# Designing an antibody against TFB5, trial by trial

The target is TFB5, a subunit of the general transcription and DNA repair factor IIH, from Neocallimastigaceae.

Target sequence: MVKAQKGALIEVSDPTVKSVLLELDDEHHFIIKDLDETHVFVNSIAVDMIRDKLDKIMEDNTYKILEE

Starting antibody Fv, with each chain numbered sequentially from its first residue: VH: QVQLVESGGNVVQPGRSLRLSCTASGFTFSDSQMHWVRQAPDKGLEWVAIIFQRVSQQFYADSVKGRFTISRDNSKDTLYLQMNSLRAEDTAVYYCAKDGDDYDGYTYMDVWGQGTTVTVSS VL: DIQMTQSPSTLSASVGDRVTITCRASQSVRYGLAWYQQKPGKAPKLLIYKASTLQSGVPSRFSGSGSGTEFTLTISGLQPDDFATYYCQQEKRLYTFGQGTKVEIK

Here is the predicted structure of the unmutated complex.
């Protein structure tokens, strides 16, 4: 049996960056929990896809992914 | 067996502070996200706070934000709730709860302690 | 915040009955919905998570359904052990419990 995986916490620099994540989530459905203005908890399987999309759109140091 | 045991509940006056403890056994405490949930007498359940595995990642219900602090000591397998500026409406049984995992990343409170009672009255 | 409204607040039923409890969210929680059972003086017990997944050790007479904003807990063939208060809880935006549904013996 595949062991259950934890999610990942994404911390963003401000609510505007979070809005970008919310738009991506409308299509890809990776957000498990919306925690506050600057934090979401996401499916760990989606981490690489999220990083790839944000890196193309966002400036350096606008987000941080903390895997649980 | 997986077990959570709360302690530290007491009768206190408004404006005072209390610290609750929850000792864990039977699972790897440091791998678990942990909650406090409370229940006022004859009322429903109210979520209070969560702490992720990392100490700097805590989230609170609006009703307690700025007054309560959730923390953990992984070397003692213990969860804490520091409650400051207590009010009458904080009177409740306080439960600690462990998140379980699903491989999708969803989590649910699968193990609960027996609760500890906090009474805030003049 | 996502408000969770349960209905009914109280219901009376007999052993053997089919009981349905509804939980409505003020906005979509997708599948982030759990059901808990609580007996007086006891801690809550997880019954169902991810809207419809039965927790290990929970009798198969319990079932959950729904997604988005509308969810139901069904008890098929109510047993004496099932007289309790039931709570739904969302985890999509922080955590919110419904106000509870008390299932009483008729």
């Amino acid at each position: 049996m595949v062991k259950a995986q934890k999610g990942a916490l994404i911390e963003v620099s401000d609510p505007t960056v979070k809005s970008v994540l919310l738009e991506l989530d409308d299509e890809h459905h990776f957000i498990i929990k919306d925690l506050d203005e600057t934090h979401v908890f996401v499916n760990s399987i989606a981490v690489d896809m999220i990083r790839d999309k944000l890196d193309k759109i966002m400036e350096d140091n606008t987000y941080k992914i903390l895997e649980e | 067996q997986v077990q959570l045991v709360e302690s530290g509940g007491n009768v206190v006056q408004p404006g005072r502070s209390l610290r609750l403890s929850c000792t864990a056994s039977g699972f790897t405490f440091s791998d678990s996200q942990m909650h406090w949930v409370r229940q006022a007498p004859d009322k429903g359940l109210e979520w209070v706070a969560i702490i992720f595995q990392r100490v700097s990642q805590q989230f609170y219900a609006d009703s307690v934000k700025g007054r309560f602090t959730i923390s953990r000591d992984n070397s003692k397998d213990t969860l804490y709730l520091q409650m400051n500026s207590l009010r009458a409406e904080d009177t409740a049984v306080y439960y600690c709860a462990k998140d379980g995992d699903d491989y999708d990343g969803y989590t649910y409170m699968d193990v609960w302690g027996q609760g500890t009672t906090v009474t805030v009255s003049s | 915040d996502i408000q969770m409204t349960q209905s009914p607040s109280t219901l009376s039923a007999s052993v053997g009955d089919r009981v349905t409890i509804t939980c409505r969210a003020s906005q979509s929680v997708r599948y982030g919905l759990a059901w808990y059972q609580q007996k007086p003086g006891k801690a809550p017990k997880l019954l169902i998570y991810k809207a419809s997944t039965l927790q290990s050790g929970v009798p198969s007479r319990f079932s959950g359904s729904g997604s988005g904003t509308e969810f139901t807990l069904t008890i098929s063939g109510l047993q004496p052990d099932d007289f309790a208060t039931y709570y739904c809880q969302q985890e999509k935006r922080l955590y919110t419990f419904g106000q509870g549904t008390k299932v009483e013996i008729k």

Everything below is computational: the structures are predicted, and each outcome was decided by a score computed from them, not by a laboratory assay.

Trial 1. The replacement was light-chain Y95D, in the third light-chain CDR loop. In the starting design, Y95 hydrogen-bonded to the target's K33 and lay against it. With aspartate there, predicted affinity was far lower, and the starting design remained the parent. The model no longer placed this part of the interface with confidence, so no new contacts can be read. Aspartate could in principle attract the positive K33, but it is small and lacks the aromatic ring, and that loss of surface probably mattered more.

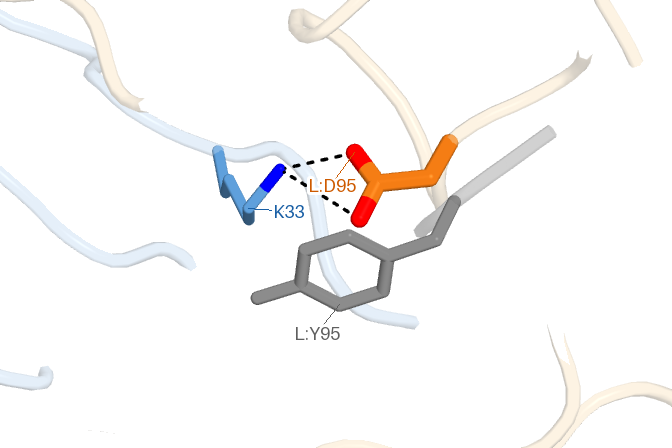
Light-chain Y95D, with the old side chain in gray, the new one in orange and the target's K33 in blue. The close-ups each come from a single predicted structure, whose polar contacts are dashed; the text counts only contacts that most of the models share.

Trial 2. Light-chain R93K changed a neighbor in the same loop. R93 lay against the target's D34 and formed a salt bridge with it. Predicted affinity was higher, so K93 was carried forward into a new parent. The contacts do not explain the gain: K93 made only slight contact with D34, and light-chain Y95 lost its hydrogen bond to K33. What can be said is that lysine kept the positive charge near an acidic target residue.

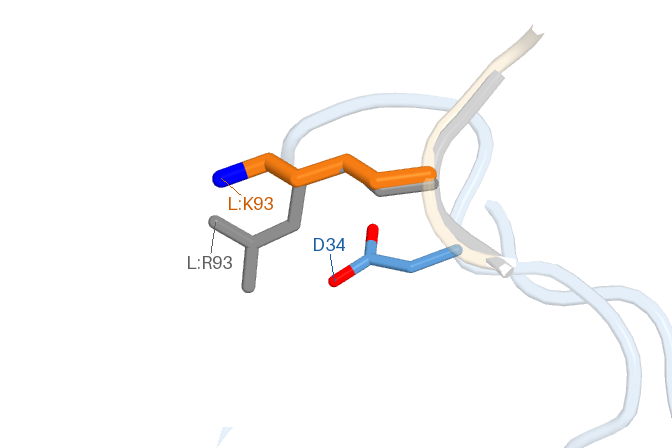
Light-chain R93K beside the target's D34.

Trial 3. Two heavy-chain replacements came together, S32W/G105L. S32, in the first CDR loop, had only light contact with the target's K6. G105, in the third, lightly touched Q5, G7, I32 and F41. Predicted affinity was lower, and the parent stayed as it was. W32 now lay against K3 and Q5, and L105 against F30 and N43, but the whole binder shifted. Heavy-chain D31 gave up its backbone hydrogen bond to K6 for contact with A4, and Q33 gained a backbone hydrogen bond to Q5, while F52 and R54 both lost contact with E68. The bulkier side chains probably did not fit the earlier pose, though the pair cannot show which was responsible.

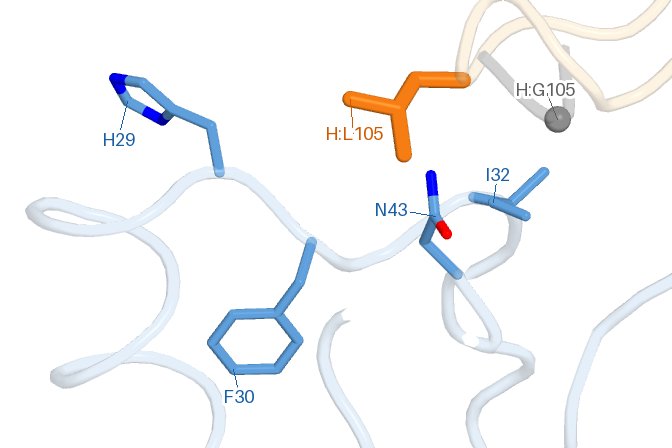
Heavy-chain G105L near the target's H29, F30, I32 and N43, with the old binder laid onto the new pose.

Trial 4. Heavy-chain D101K reversed a charge in the third CDR loop. D101 formed a salt bridge with the target's K6 and packed against it. Predicted affinity was lower, and the parent was kept. K101 made only slight contact with Q5, K6 and E68. Elsewhere on the heavy chain, D31 lost its backbone hydrogen bond to K6 and R54 lost its contact with E68. The likely reason is repulsion, since the change set one positive side chain near another.

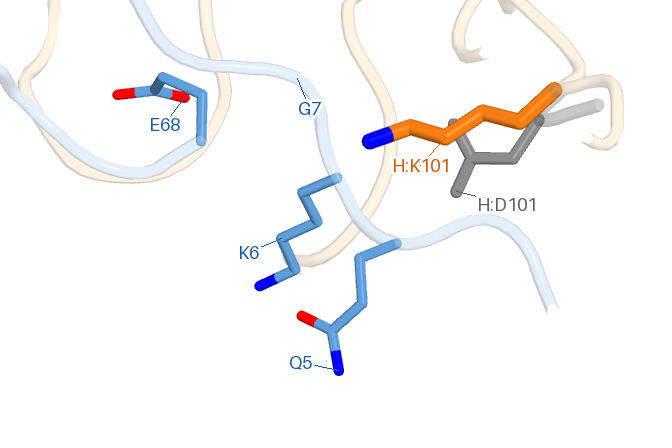
Heavy-chain D101K near the target's Q5, K6, G7 and E68.

Trial 5. The heavy chain received D31E/G105K. D31 made a hydrogen bond to the target's K6 through its backbone, and G105 had the same light contacts with Q5, G7, I32 and F41 as before. Predicted affinity was lower, leaving the parent in place. E31 only grazed K6, and K105 settled on no target residue. Heavy-chain D101 lost its salt bridge and packing with K6, and D104 lost its backbone hydrogen bond to N43, although light-chain Y95 regained its hydrogen bond to K33. A long charged side chain may suit position 105 poorly, but D31E came with it, so the cause stays open.

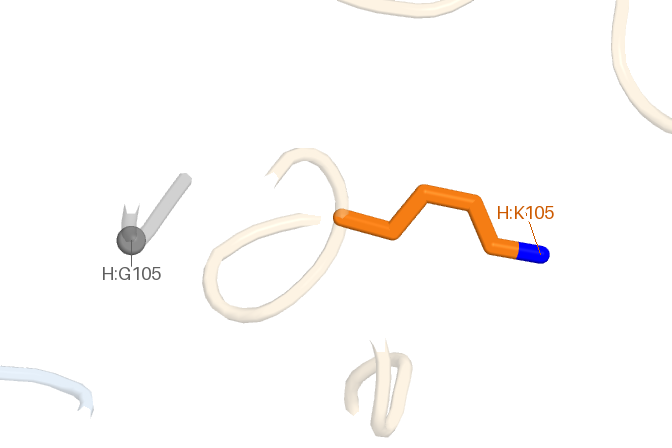
Heavy-chain G105K, with the old binder laid onto the new pose and no target residue close enough to be drawn.

Trial 6. Light-chain K92L replaced a charged side chain with a greasy one. K92's side chain hydrogen-bonded to the backbone of the target's I31, while its own backbone paired with that of D34. Predicted affinity was essentially unchanged, and the parent was retained. L92 lost the bond to I31 but kept the backbone pairing with D34. That suggests the side-chain bond contributed little in the model.

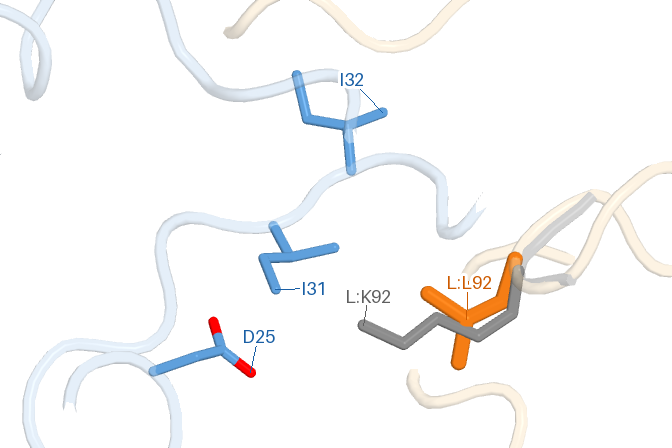
Light-chain K92L near the target's D25, I31 and I32.

Trial 7. Heavy-chain F59L/G105S paired a change in the second CDR loop with one in the third. F59 packed against the target's L35, D36 and H39, and G105 made its usual light contacts. Predicted affinity was far lower, so neither replacement was carried forward. The model could not place either new residue reliably. Losing the broad aromatic ring of F59 is a plausible cause, but G105S was changed at the same time and cannot be cleared.

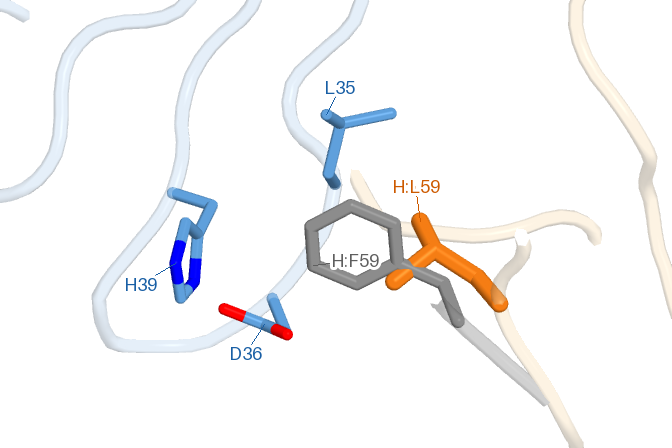
Heavy-chain F59L near the target's L35, D36 and H39.

Trial 8. Light-chain R30S removed a long positive side chain from the first CDR loop. R30 formed a salt bridge with the target's D25 and packed against H29. Predicted affinity was much the same as before, and the parent did not change. S30 had no lasting contact with the target. The model therefore seems to give the arginine's interactions little net weight.

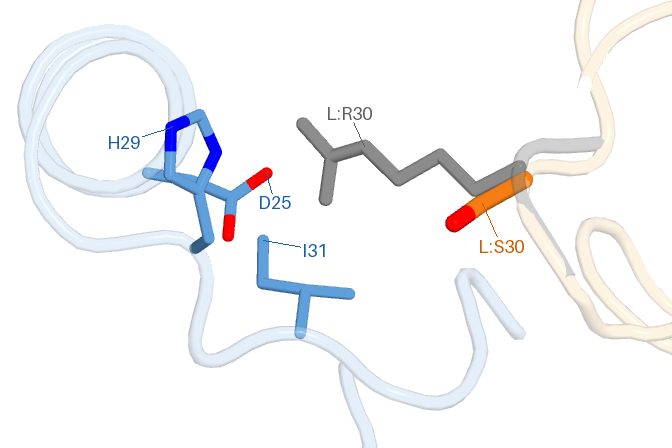
Light-chain R30S near the target's D25, H29 and I31.

Trial 9. Light-chain L94K put a charge where there had been a hydrophobic side chain. L94 packed against the target's L35, and its backbone paired with that of D34. Predicted affinity was far lower, and the parent stood. No reliable placement of K94 was left to examine. A charged lysine is probably a poor partner for greasy L35, and the nearby acidic D34 evidently did not make up for it.

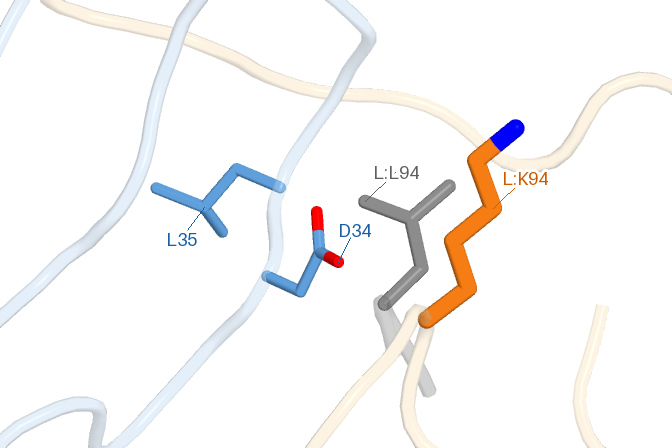
Light-chain L94K near the target's D34 and L35.

Trial 10. Heavy-chain Q57K altered the second CDR loop. Q57 packed against the target's L9 and hydrogen-bonded to H39. Predicted affinity was higher, and K57 joined K93 in the new parent. K57 kept the contact with L9 and exchanged the hydrogen bond for a salt bridge with E11. Heavy-chain D101 lost its packing against K6. Pairing a positive side chain with the negative E11 is the likely source of the gain.

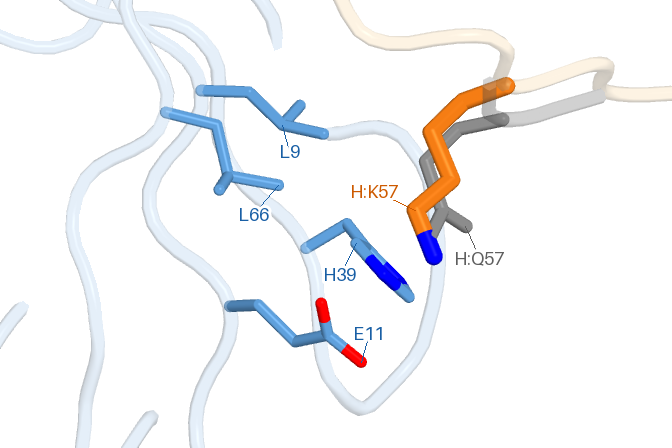
Heavy-chain Q57K near the target's L9, E11, H39 and L66.

Trial 11. Heavy-chain F59Y returned to position 59, this time alone and with the aromatic ring kept. F59 still packed against the target's L35, D36 and H39. Predicted affinity was lower, and the parent kept its phenylalanine. Y59 gained a hydrogen bond to D36 and held on to L35, but lost H39. Heavy-chain K57 moved from its salt bridge with E11 to packing against H39, light-chain L94 lost its backbone pairing with D34, and heavy-chain D101 regained packing on K6. The extra polar group probably did not repay the contacts lost around it.

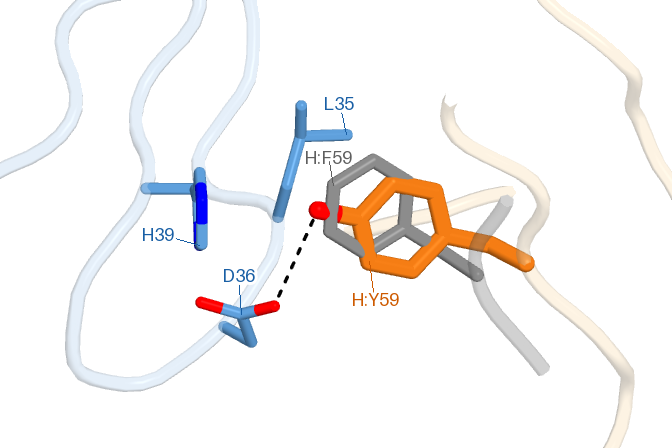
Heavy-chain F59Y near the target's L35, D36 and H39.

Trial 12. Heavy-chain D101A removed the charge that trial 4 had reversed. In this parent, D101 still formed a salt bridge with the target's K6. Predicted affinity barely moved, and the parent was left alone. A101 made only slight contact with K6. Read with trial 4, this suggests that a negative charge is dispensable here, while a positive one is unwelcome.

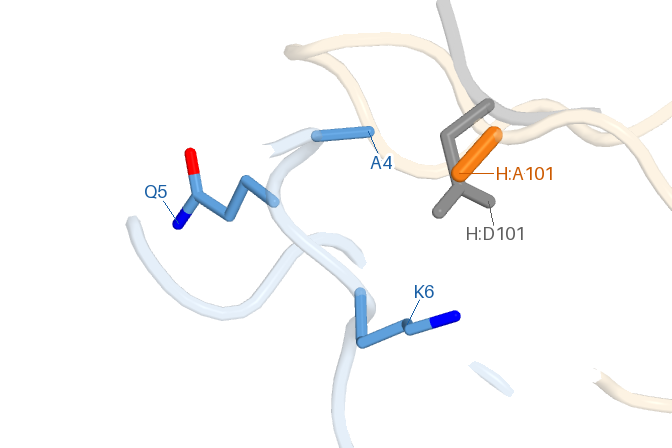
Heavy-chain D101A near the target's A4, Q5 and K6.

Trial 13. The heavy chain took S32A/T107Q. S32 only brushed the target's K6, while T107 hydrogen-bonded to K33. Predicted affinity was about level with the parent, which was kept. A32 had no steady contact, and Q107 lost the bond to K33 but packed against K6. One contact may have stood in for the other, although two small opposing effects would look the same.

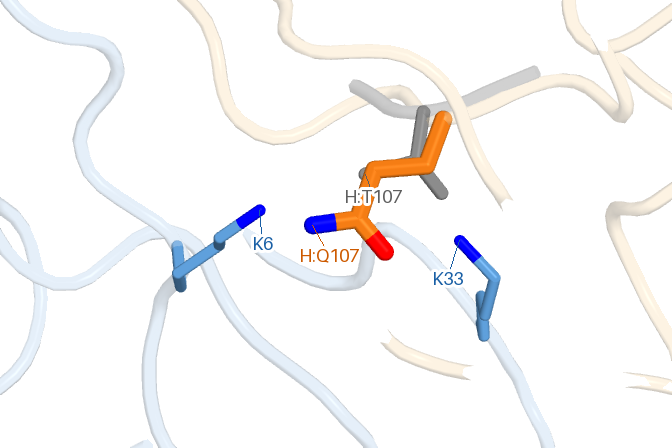
Heavy-chain T107Q near the target's K6 and K33.

Trial 14. Heavy-chain S32Y/Q33I changed two neighbors in the first CDR loop. S32 again had slight contact with the target's K6, and Q33 lightly touched F41 and E68. Predicted affinity was higher, and both replacements were carried forward. I33 packed against E68, while Y32 had no steady contact of its own. Heavy-chain D99 gained a salt bridge with K6, D102 a backbone hydrogen bond to K6, and Y103 contact with Q5; light-chain R30 lost its hydrogen bond to H29. The larger hydrophobic I33 may have helped through packing, but the pair was never split, so Y32 may share the credit.

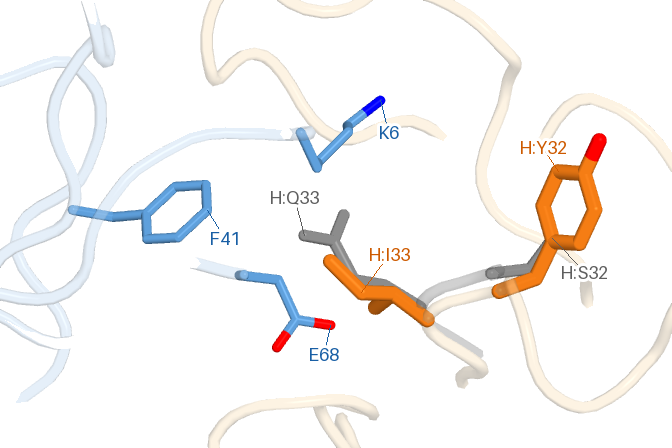
Heavy-chain S32Y/Q33I near the target's K6, F41 and E68.

Trial 15. Light-chain E91D/K92Y changed two adjacent residues in the third CDR loop. E91 formed a salt bridge with the target's K33 as well as a backbone hydrogen bond to it, and K92's backbone paired with that of D34. Predicted affinity was lower, and the parent was unchanged. D91 kept the backbone bond but lost the salt bridge. Y92 kept its pairing and added packing against I31 and I32, while light-chain R30 lost its packing on H29 and its hydrogen bond to the backbone of D25. The shorter D91 may no longer reach K33 well, though Y92 could also have contributed.

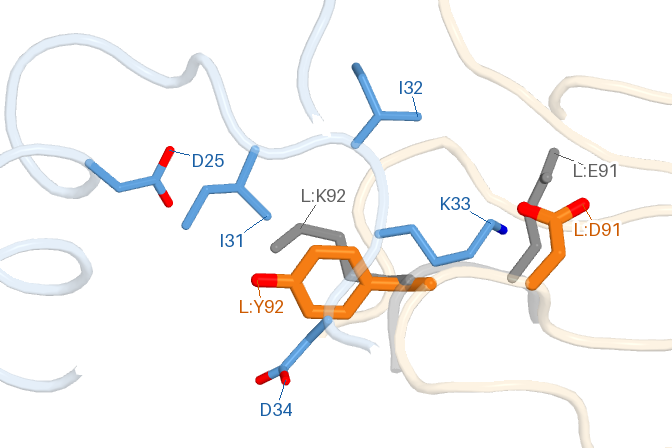
Light-chain E91D/K92Y near the target's D25, I31, I32, K33 and D34.

The best design overall is the parent set in trial 14, which carries light-chain R93K and heavy-chain Q57K/S32Y/Q33I. Its predicted affinity was far higher than that of the starting design.

Final design: VH: QVQLVESGGNVVQPGRSLRLSCTASGFTFSDYIMHWVRQAPDKGLEWVAIIFQRVSKQFYADSVKGRFTISRDNSKDTLYLQMNSLRAEDTAVYYCAKDGDDYDGYTYMDVWGQGTTVTVSS VL: DIQMTQSPSTLSASVGDRVTITCRASQSVRYGLAWYQQKPGKAPKLLIYKASTLQSGVPSRFSGSGSGTEFTLTISGLQPDDFATYYCQQEKKLYTFGQGTKVEIK

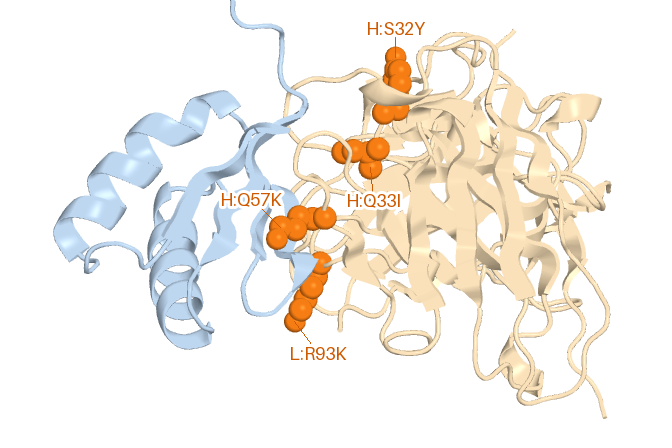
The whole final complex, with the target in pale blue, the binder in pale orange and the side chains that differ from the start as orange spheres.

What the predictions favor is a binder that matches both the greasy and the charged patches of this target. Near the target's L35, they favor phenylalanine at heavy-chain 59 and a hydrophobic side chain at light-chain 94: tyrosine at the first and lysine at the second both cost predicted affinity. Light-chain 95 favors tyrosine beside K33, and aspartate is best avoided there.

Charge should be placed by its partner. Lysine suits heavy-chain 57, facing E11, and light-chain 93, near D34, although the contacts do not explain why it did better than arginine at 93. Near the target's K6, heavy-chain 101 tolerates aspartate or alanine but not lysine. Glutamate at light-chain 91 looks worth keeping for K33, with the doubt that its only replacement came alongside another.

Some positions are more forgiving. Light-chain 30 accepted serine and light-chain 92 accepted leucine with little predicted effect. Heavy-chain Y32 and I33 are favored as a pair, not as proven individual gains. Glycine at heavy-chain 105 is the cautious choice: leucine, lysine and serine all appeared in designs with lower predicted affinity, but never alone.